Q: Which surface of the target, thioredoxin, does this minibinder cover?

The target sequence is: MSVIHIKSAAEFDTYLSKGKCAVDFTAVWCGPCQFIGPKFDALSKKYTTIQFLKVDVDEVAEIAERLAISAMPTFCFFDNGQQSVSQLVGANEKELDRKLTELESS

The starting binder, 87 residues long, is: SVREILREVLESAERYFDKVPEEAKGLMRELMGALREGYRRFDDPDEAERFFREFRERHKGDKNYKYIRDYLIWIWDRLEEERRRRQ

This is the structural model for those sequences.
């Protein structure tokens, strides 16, 4: 399953309403975001029951504001629109994998 | 290693420098300078962490702080991982 690059808040809400989602909040100027981005993409092939979404905070600021995203990268985890697993702040692949396992089994 | 961590972070900051807004490039250069200094000086993760926490204290009031905040979080996460590896 490929990573979905979110272009609007409406699109985001539609994806969140449909099962389990992992969201990568990112920006083009954010080095650690760019470091972990390919790892997030690779993990999307491991966790095939989870929808992987990317949100550029400069392109769709409304989403980041709504979720109070203040540092990047931040990863958020949803199950049918509810945050079922606590968010991860920072470019930590080991923790990202752990959080995805938690989401998958929840 | 600490030196490997700081080198990787520095290389990332250099690679994406063009994407940083003009008003924040000065502060990003300060971070890159600190990374170069840390690379030269430190092999101990505790010393490196203190150095970058002092850097944060000097700059956390800057309106452009958000552009370096994420790098500092990344540095501290990587230094913590290095501590665990040495244990």
């Amino acid at each position: 399953m490929s990573v979905i690059h979110i272009k609007s808040a409406a699109e985001f809400d539609t994806y969140l309403s449909k099962g389990k989602c992992a969201v990568d909040f990112t920006a083009v100027w954010c080095g650690p975001c760019q470091f972990i981005g390919p790892k997030f993409d690779a993990l999307s092939k491991k966790y095939t029951t989870i929808q992987f979404l990317k949100v550029d905070v400069d392109e769709v600021a409304e989403i980041a504001e709504r979720l109070a995203i203040s540092a990047m990268p931040t990863f958020c985890f949803f199950d049918n629109g509810q945050q079922s697993v606590s968010q991860l702040v920072g470019a930590n692949e080991k923790e990202l994998d752990r959080k995805l396992t938690e989401l998958e089994s929840s | 290693s600490v030196r490997e961590i700081l080198r990787e972070v520095l290389e990332s900051a250099e690679r994406y420098f063009d994407k940083v807004p003009e008003e924040a490039k000065g502060l990003m250069r300060e971070l890159m300078g600190a990374l170069r200094e840390g690379y030269r000086r430190f092999d101990d993760p505790d010393e490196a962490e203190r150095f970058f926490r002092e850097f944060r204290e000097r700059h956390k009031g800057d309106k452009n702080y958000k552009y370096i905040r994420d790098y500092l979080i990344w540095i501290w996460d990587r230094l913590e991982e290095e501590r665990r590896r040495r244990q």

A: It covers the region around thioredoxin's redox-active site: target V28, W29 and C30 in a loop, G31, P32, Q34 and F35 in the following helix, and neighboring loops around M72 and V89. All structures and binding effects here come from computer models, not measurements.

Binder helix 4 supplies most of the contacts. Its Y67 rests against target W29, Y71 against target G31 and P32, and W74 against target P32 and F35. Binder R69, D70 and Y71 hydrogen-bond to the target backbone at S70, M72 and G31, respectively. From helix 1, Y16 meets target Q34, and K19 meets target V28 and W29.

Q: What does K19->W/Y71->Q do to the binder?

A: Predicted binding is reduced. Binder W19 keeps the contact with target V28 but loses W29. Binder Q71 only grazes the target from W29 to P32, without tyrosine's close fit or hydrogen bond. New contacts from binder Y16 to target V28 and binder W74 to target G31 do not compensate. Losing the tyrosine ring is a plausible cost, though either edit could be responsible.

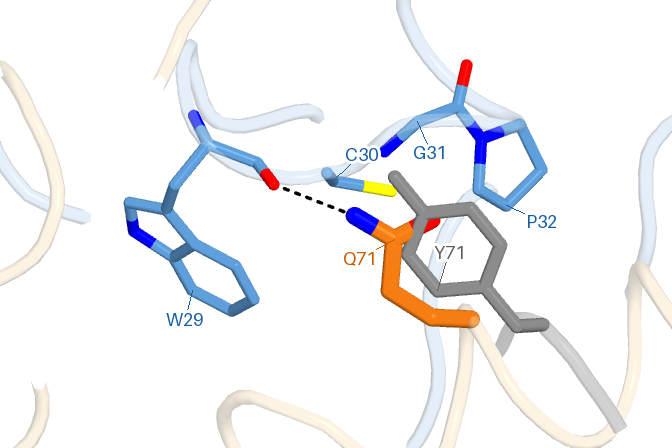
Y71->Q beside target W29, C30, G31 and P32, with the old side chain gray, the new one orange and target residues blue. Only one of the repeated predictions is pictured each time, with dashes for its possible hydrogen bonds; the discussion ignores those that don't recur across predictions.

Q: What about Y39->R?

A: Predicted binding is essentially unchanged. Neither side chain at this helix 2 position makes lasting contact with the target, which may explain the tolerance. The starting binder remains the best design so far.

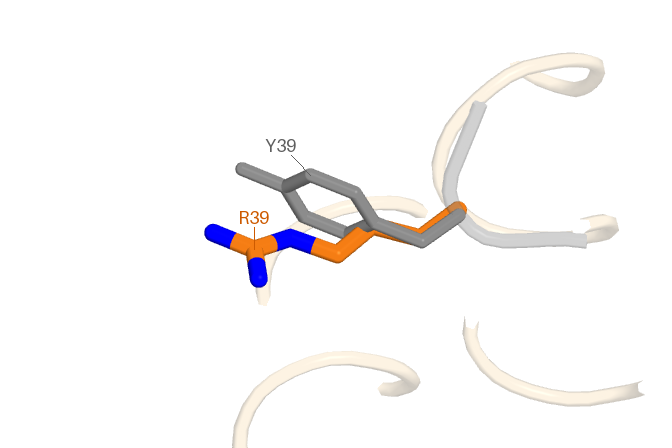
Y39->R, with no target residue close enough to draw.

Q: How does K19->M/W74->Y fare?

A: It is computed to be strongly unfavorable. Binder M19 meets target V28 and W29 as lysine does, while binder Y74 keeps target P32 and F35 and adds A91. The contacts do not explain the drop. Tryptophan's larger ring may cover this nonpolar patch better, but that edit is not isolated.

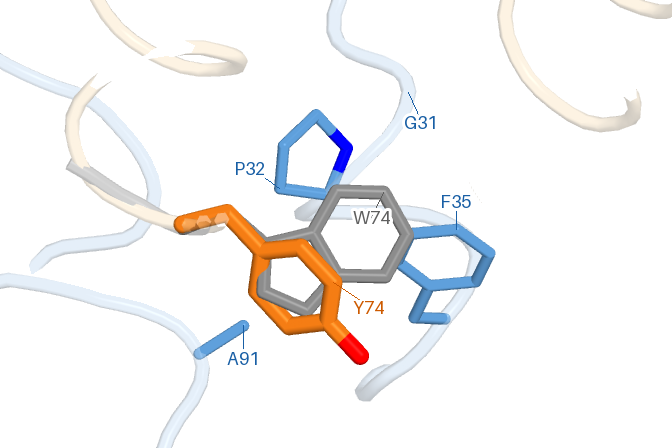
W74->Y beside target G31, P32, F35 and A91.

Q: And Y67->D/D77->E?

A: The predicted effect is strongly negative. Beforehand, binder Y67 lies against target W29, and binder D77 skims target V89, G90 and A91. Afterward the binder cannot be placed reliably, so its contacts are unknown. Trading an aromatic ring for a small charged group beside tryptophan seems the harsher change, although the longer acid at 77 may contribute.

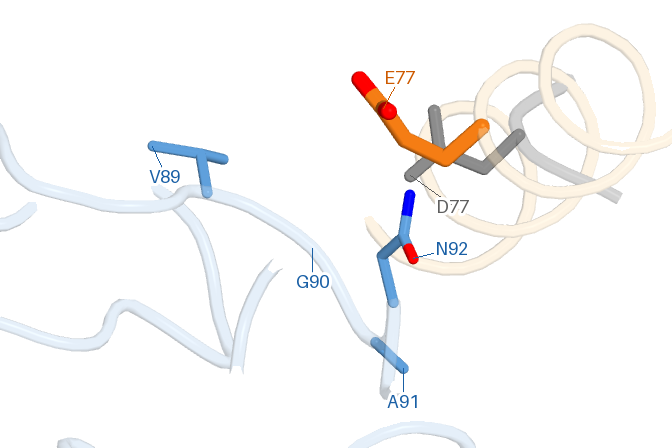
D77->E beside target V89, G90, A91 and N92.

Q: What happens with V20->A/R69->Y?

A: Predicted binding is greatly reduced. Binder position 20, in a loop, only brushes target W29 with either side chain. Binder Y69 still meets target A71 but lacks arginine's hydrogen bond to the target S70 backbone, and binder P21 gains contact with target W29. A bulky ring may fit poorly at 69, or alanine may support the loop less well.

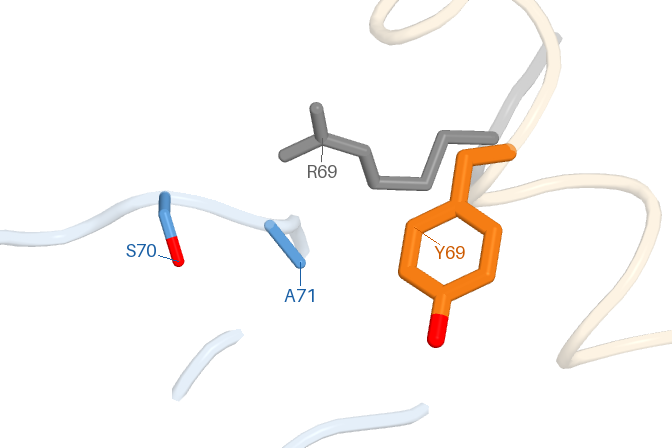
R69->Y beside target S70 and A71.

Q: What is the effect of D70->R/Y71->K/R78->P?

A: It is computed to be highly unfavorable, with no dependable binding arrangement. The edits replace binder D70 and Y71, both hydrogen-bonded to the target backbone, and R78, which just reaches target F35. Long cations probably suit this largely nonpolar surface poorly, and proline may distort helix 4.

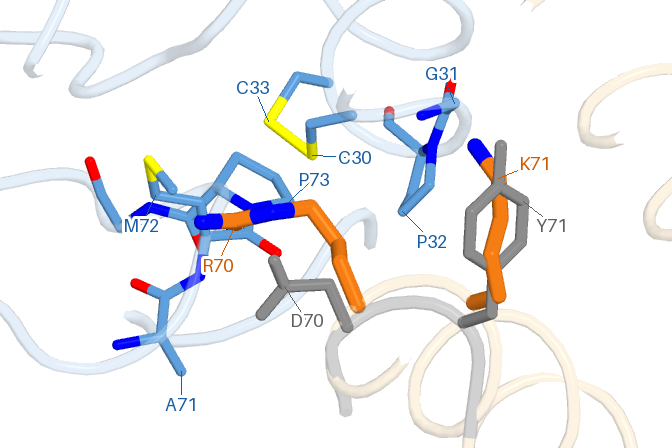
D70->R/Y71->K laid onto the earlier design's pose, near target C30, G31, P32, A71 and M72.

Q: How about K19->R/V20->M?

A: The predicted effect is negative. Binder M20 sits more closely against target W29 than valine does, and binder P21 joins it, but R19 has only a glancing version of lysine's contacts with target V28 and W29. Added contact around that tryptophan evidently does not guarantee a gain.

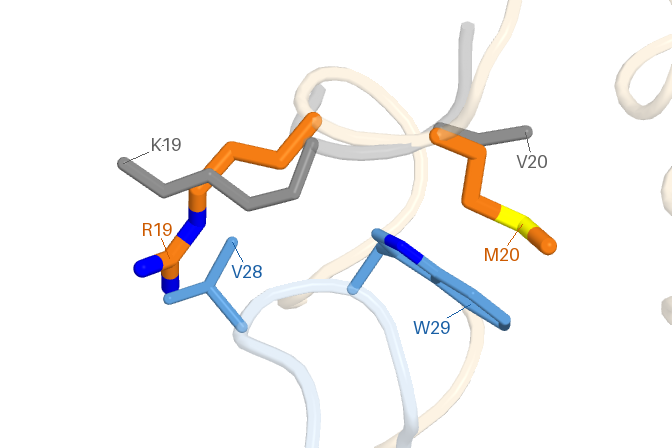
K19->R/V20->M beside target V28 and W29.

Q: What comes of Y71->N/W74->P/D77->Y?

A: Predicted binding is sharply reduced, and the binder's placement becomes uncertain. It gives up both rings that flank target P32, along with the aspartate near target V89. Proline also lacks the backbone NH needed for helical hydrogen bonding, so lost surface and a disturbed helix are both plausible causes.

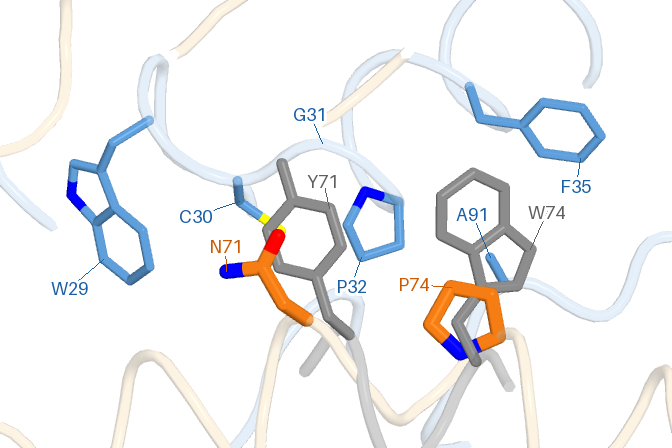
Y71->N/W74->P laid onto the earlier design's pose, near target W29, G31, P32, F35 and A91.

Q: And S12->A?

A: The predicted effect is about neutral. Binder S12, in helix 1, lightly touches target G31 and P32, while alanine makes no persistent contact, suggesting that this touch matters little. The best design so far is still the starting one.

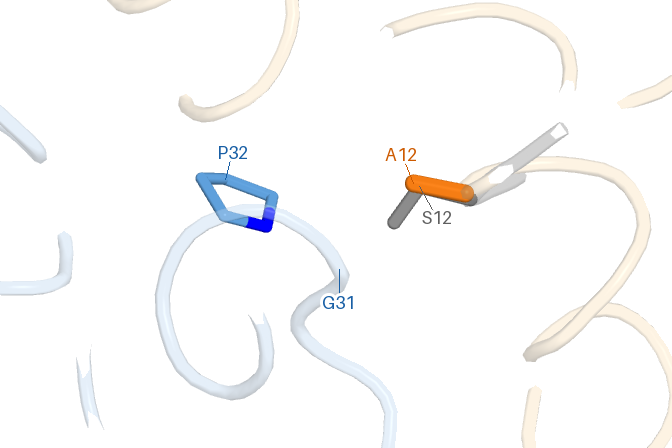
S12->A beside target G31 and P32.

Q: What does Y67->L/D70->F do?

A: The pair is computed to be very unfavorable, leaving no trustworthy model of the complex. It removes binder Y67's ring from beside target W29, and binder D70's hydrogen bond to target M72. Both replacements are hydrophobic, so shape and polar groups probably matter here too.

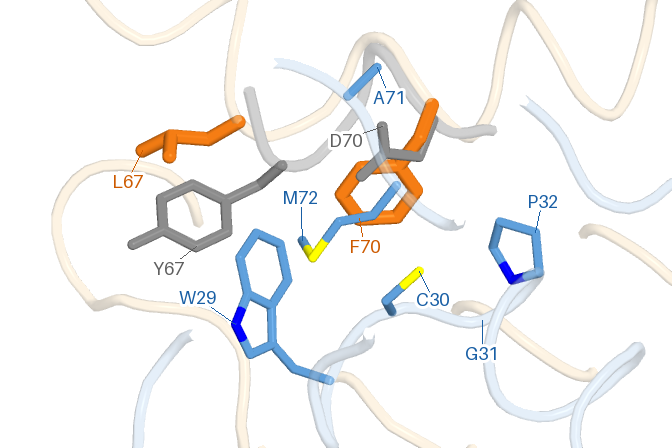
Y67->L/D70->F near target W29, C30, G31, P32, A71 and M72.

Q: How does M32->I/R56->K fare?

A: Predicted binding is improved, making this the best design so far. Binder positions 32, in helix 2, and 56, in helix 3, have no sustained target contact before or after, so the contacts offer no explanation. Either edit might act through the binder's own fold. Both carry forward.

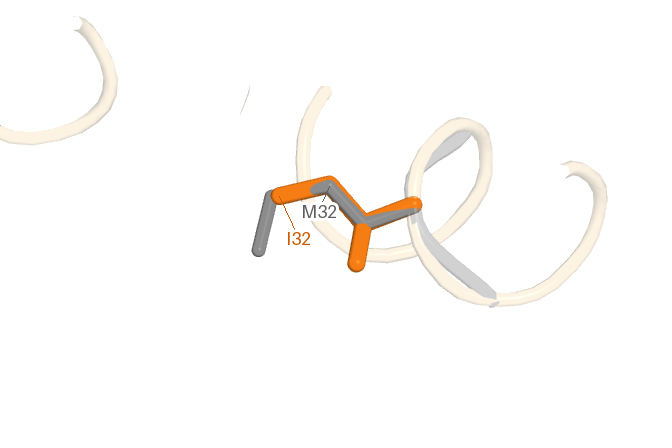
M32->I, with no target residue close enough to draw.

Q: What about adding W76->F?

A: The predicted effect is positive, and the edit joins the best design so far. Although binder position 76 lies in helix 4, neither ring consistently touches the target. The smaller phenylalanine may help that helix settle against the rest of the binder, but this is only an inference.

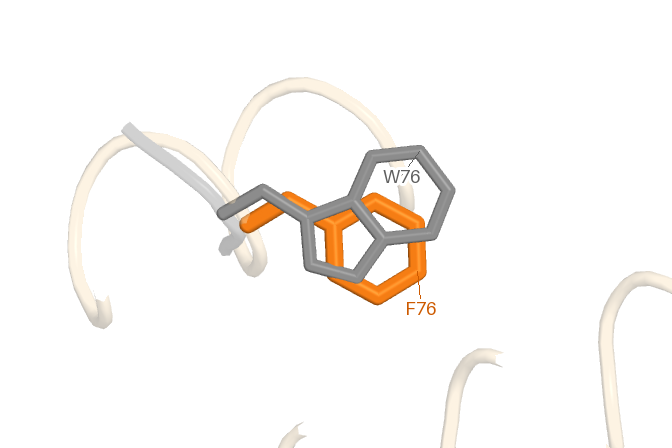
W76->F, with no target residue near enough to show.

Q: And Y39->R/R69->S/D70->N?

A: This is computed to be favorable, and all three edits enter the best design so far. Binder S69 gives up arginine's contact with target A71 and hydrogen bond to target S70. Binder D70, which by now meets target C30 and M72 and bonds to the latter's backbone, becomes an asparagine lying against target C30 and P32. Binder Y16 gains target G31, while binder K19 loses target V28.

Those two hydrogen bonds thus appear dispensable in this combination. A neutral amide may be easier to bury by the active site than a charged carboxylate. Binder R39 stays off the interface and has little effect alone in the starting design, which points toward 69 or 70 without separating them.

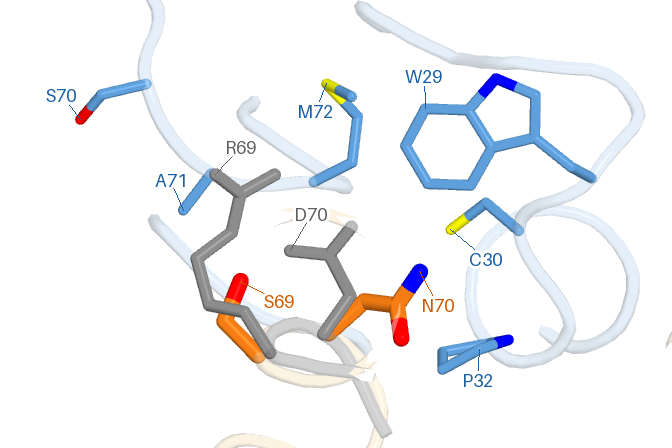
R69->S/D70->N near target W29, C30, P32, S70, A71 and M72.

Q: What happens with E8->K?

A: Predicted binding stays about the same, and the edit is not kept. Neither residue at this helix 1 position steadily engages the target, probably why reversing the charge matters little.

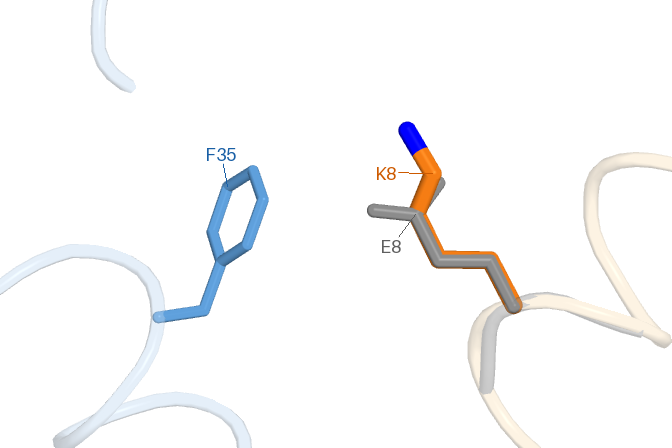
E8->K, shown with target F35.

Q: How about E8->D/Y67->H/D77->E?

A: The predicted effect is strongly negative, and no reliable placement emerges. Beforehand, binder E8 is off the interface, Y67 meets target W29, and D77 skirts the target loop from V89 to N92. Smaller, more polar histidine may partner tryptophan poorly. However, both designs containing D77->E also alter Y67, so their effects cannot be separated.

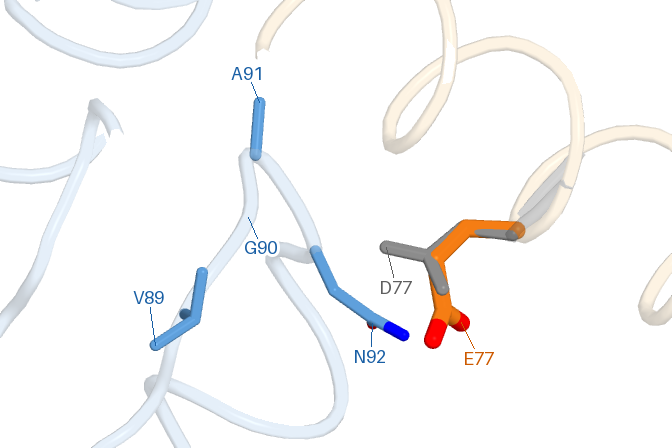
D77->E laid onto the earlier design's pose, beside target V89, G90, A91 and N92.

Q: What does K19->V/V20->Y/Y67->F do?

A: Predicted binding is much reduced. All three new side chains contact target W29, with position 20 engaging it more than before, yet binder Y71 loses its hydrogen bond to target G31. Reshaping the cluster around the tryptophan may shift helix 4, though no single edit can be blamed.

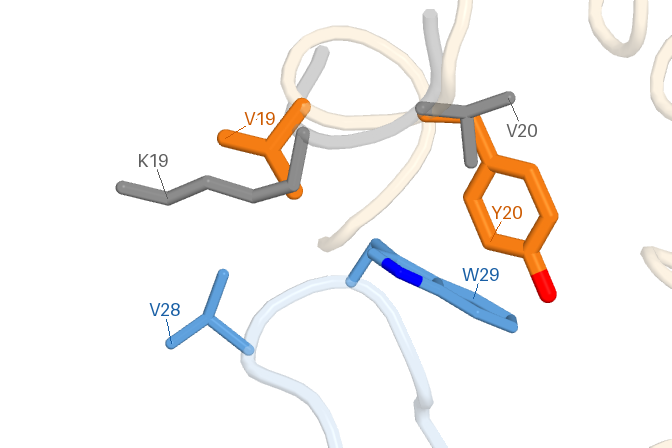
K19->V/V20->Y beside target V28 and W29.

Q: Which design is best overall?

A: The one carrying M32->I/Y39->R/R56->K/R69->S/D70->N/W76->F. Its predicted binding is greatly improved over the start, and its confidently modelled interface also includes binder K66 against target W29 and binder I73 against target V89.

Its sequence is: SVREILREVLESAERYFDKVPEEAKGLMRELIGALREGRRRFDDPDEAERFFREFKERHKGDKNYKYISNYLIWIFDRLEEERRRRQ

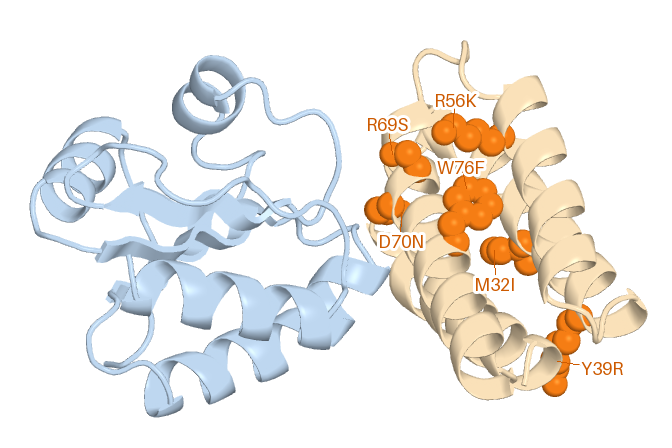
The whole final complex, with the target pale blue, the binder pale orange and side chains that differ from the start as orange spheres.

Q: What does this target want from a binder?

A: The predictions favor an aromatic face on binder helix 4: Y67 against target W29, Y71 over target G31 and P32 with its backbone hydrogen bond, and W74 across target P32 and F35. Around it, binder Y16 covers target G31 and Q34, the long chains of binder K19 and K66 meet target W29, and nonpolar I73 meets target V89. Small, neutral, polar residues are favored together at binder 69 and 70. Away from the interface, so are F76 and the pairing of I32 with K56.

The predictions disfavor designs that replace those helix 4 interface aromatics, rework binder 19 and 20, introduce rings at 69 or 70, or put proline in helix 4. Each warning rests on combined edits, so it applies more firmly to the combinations than to any one residue.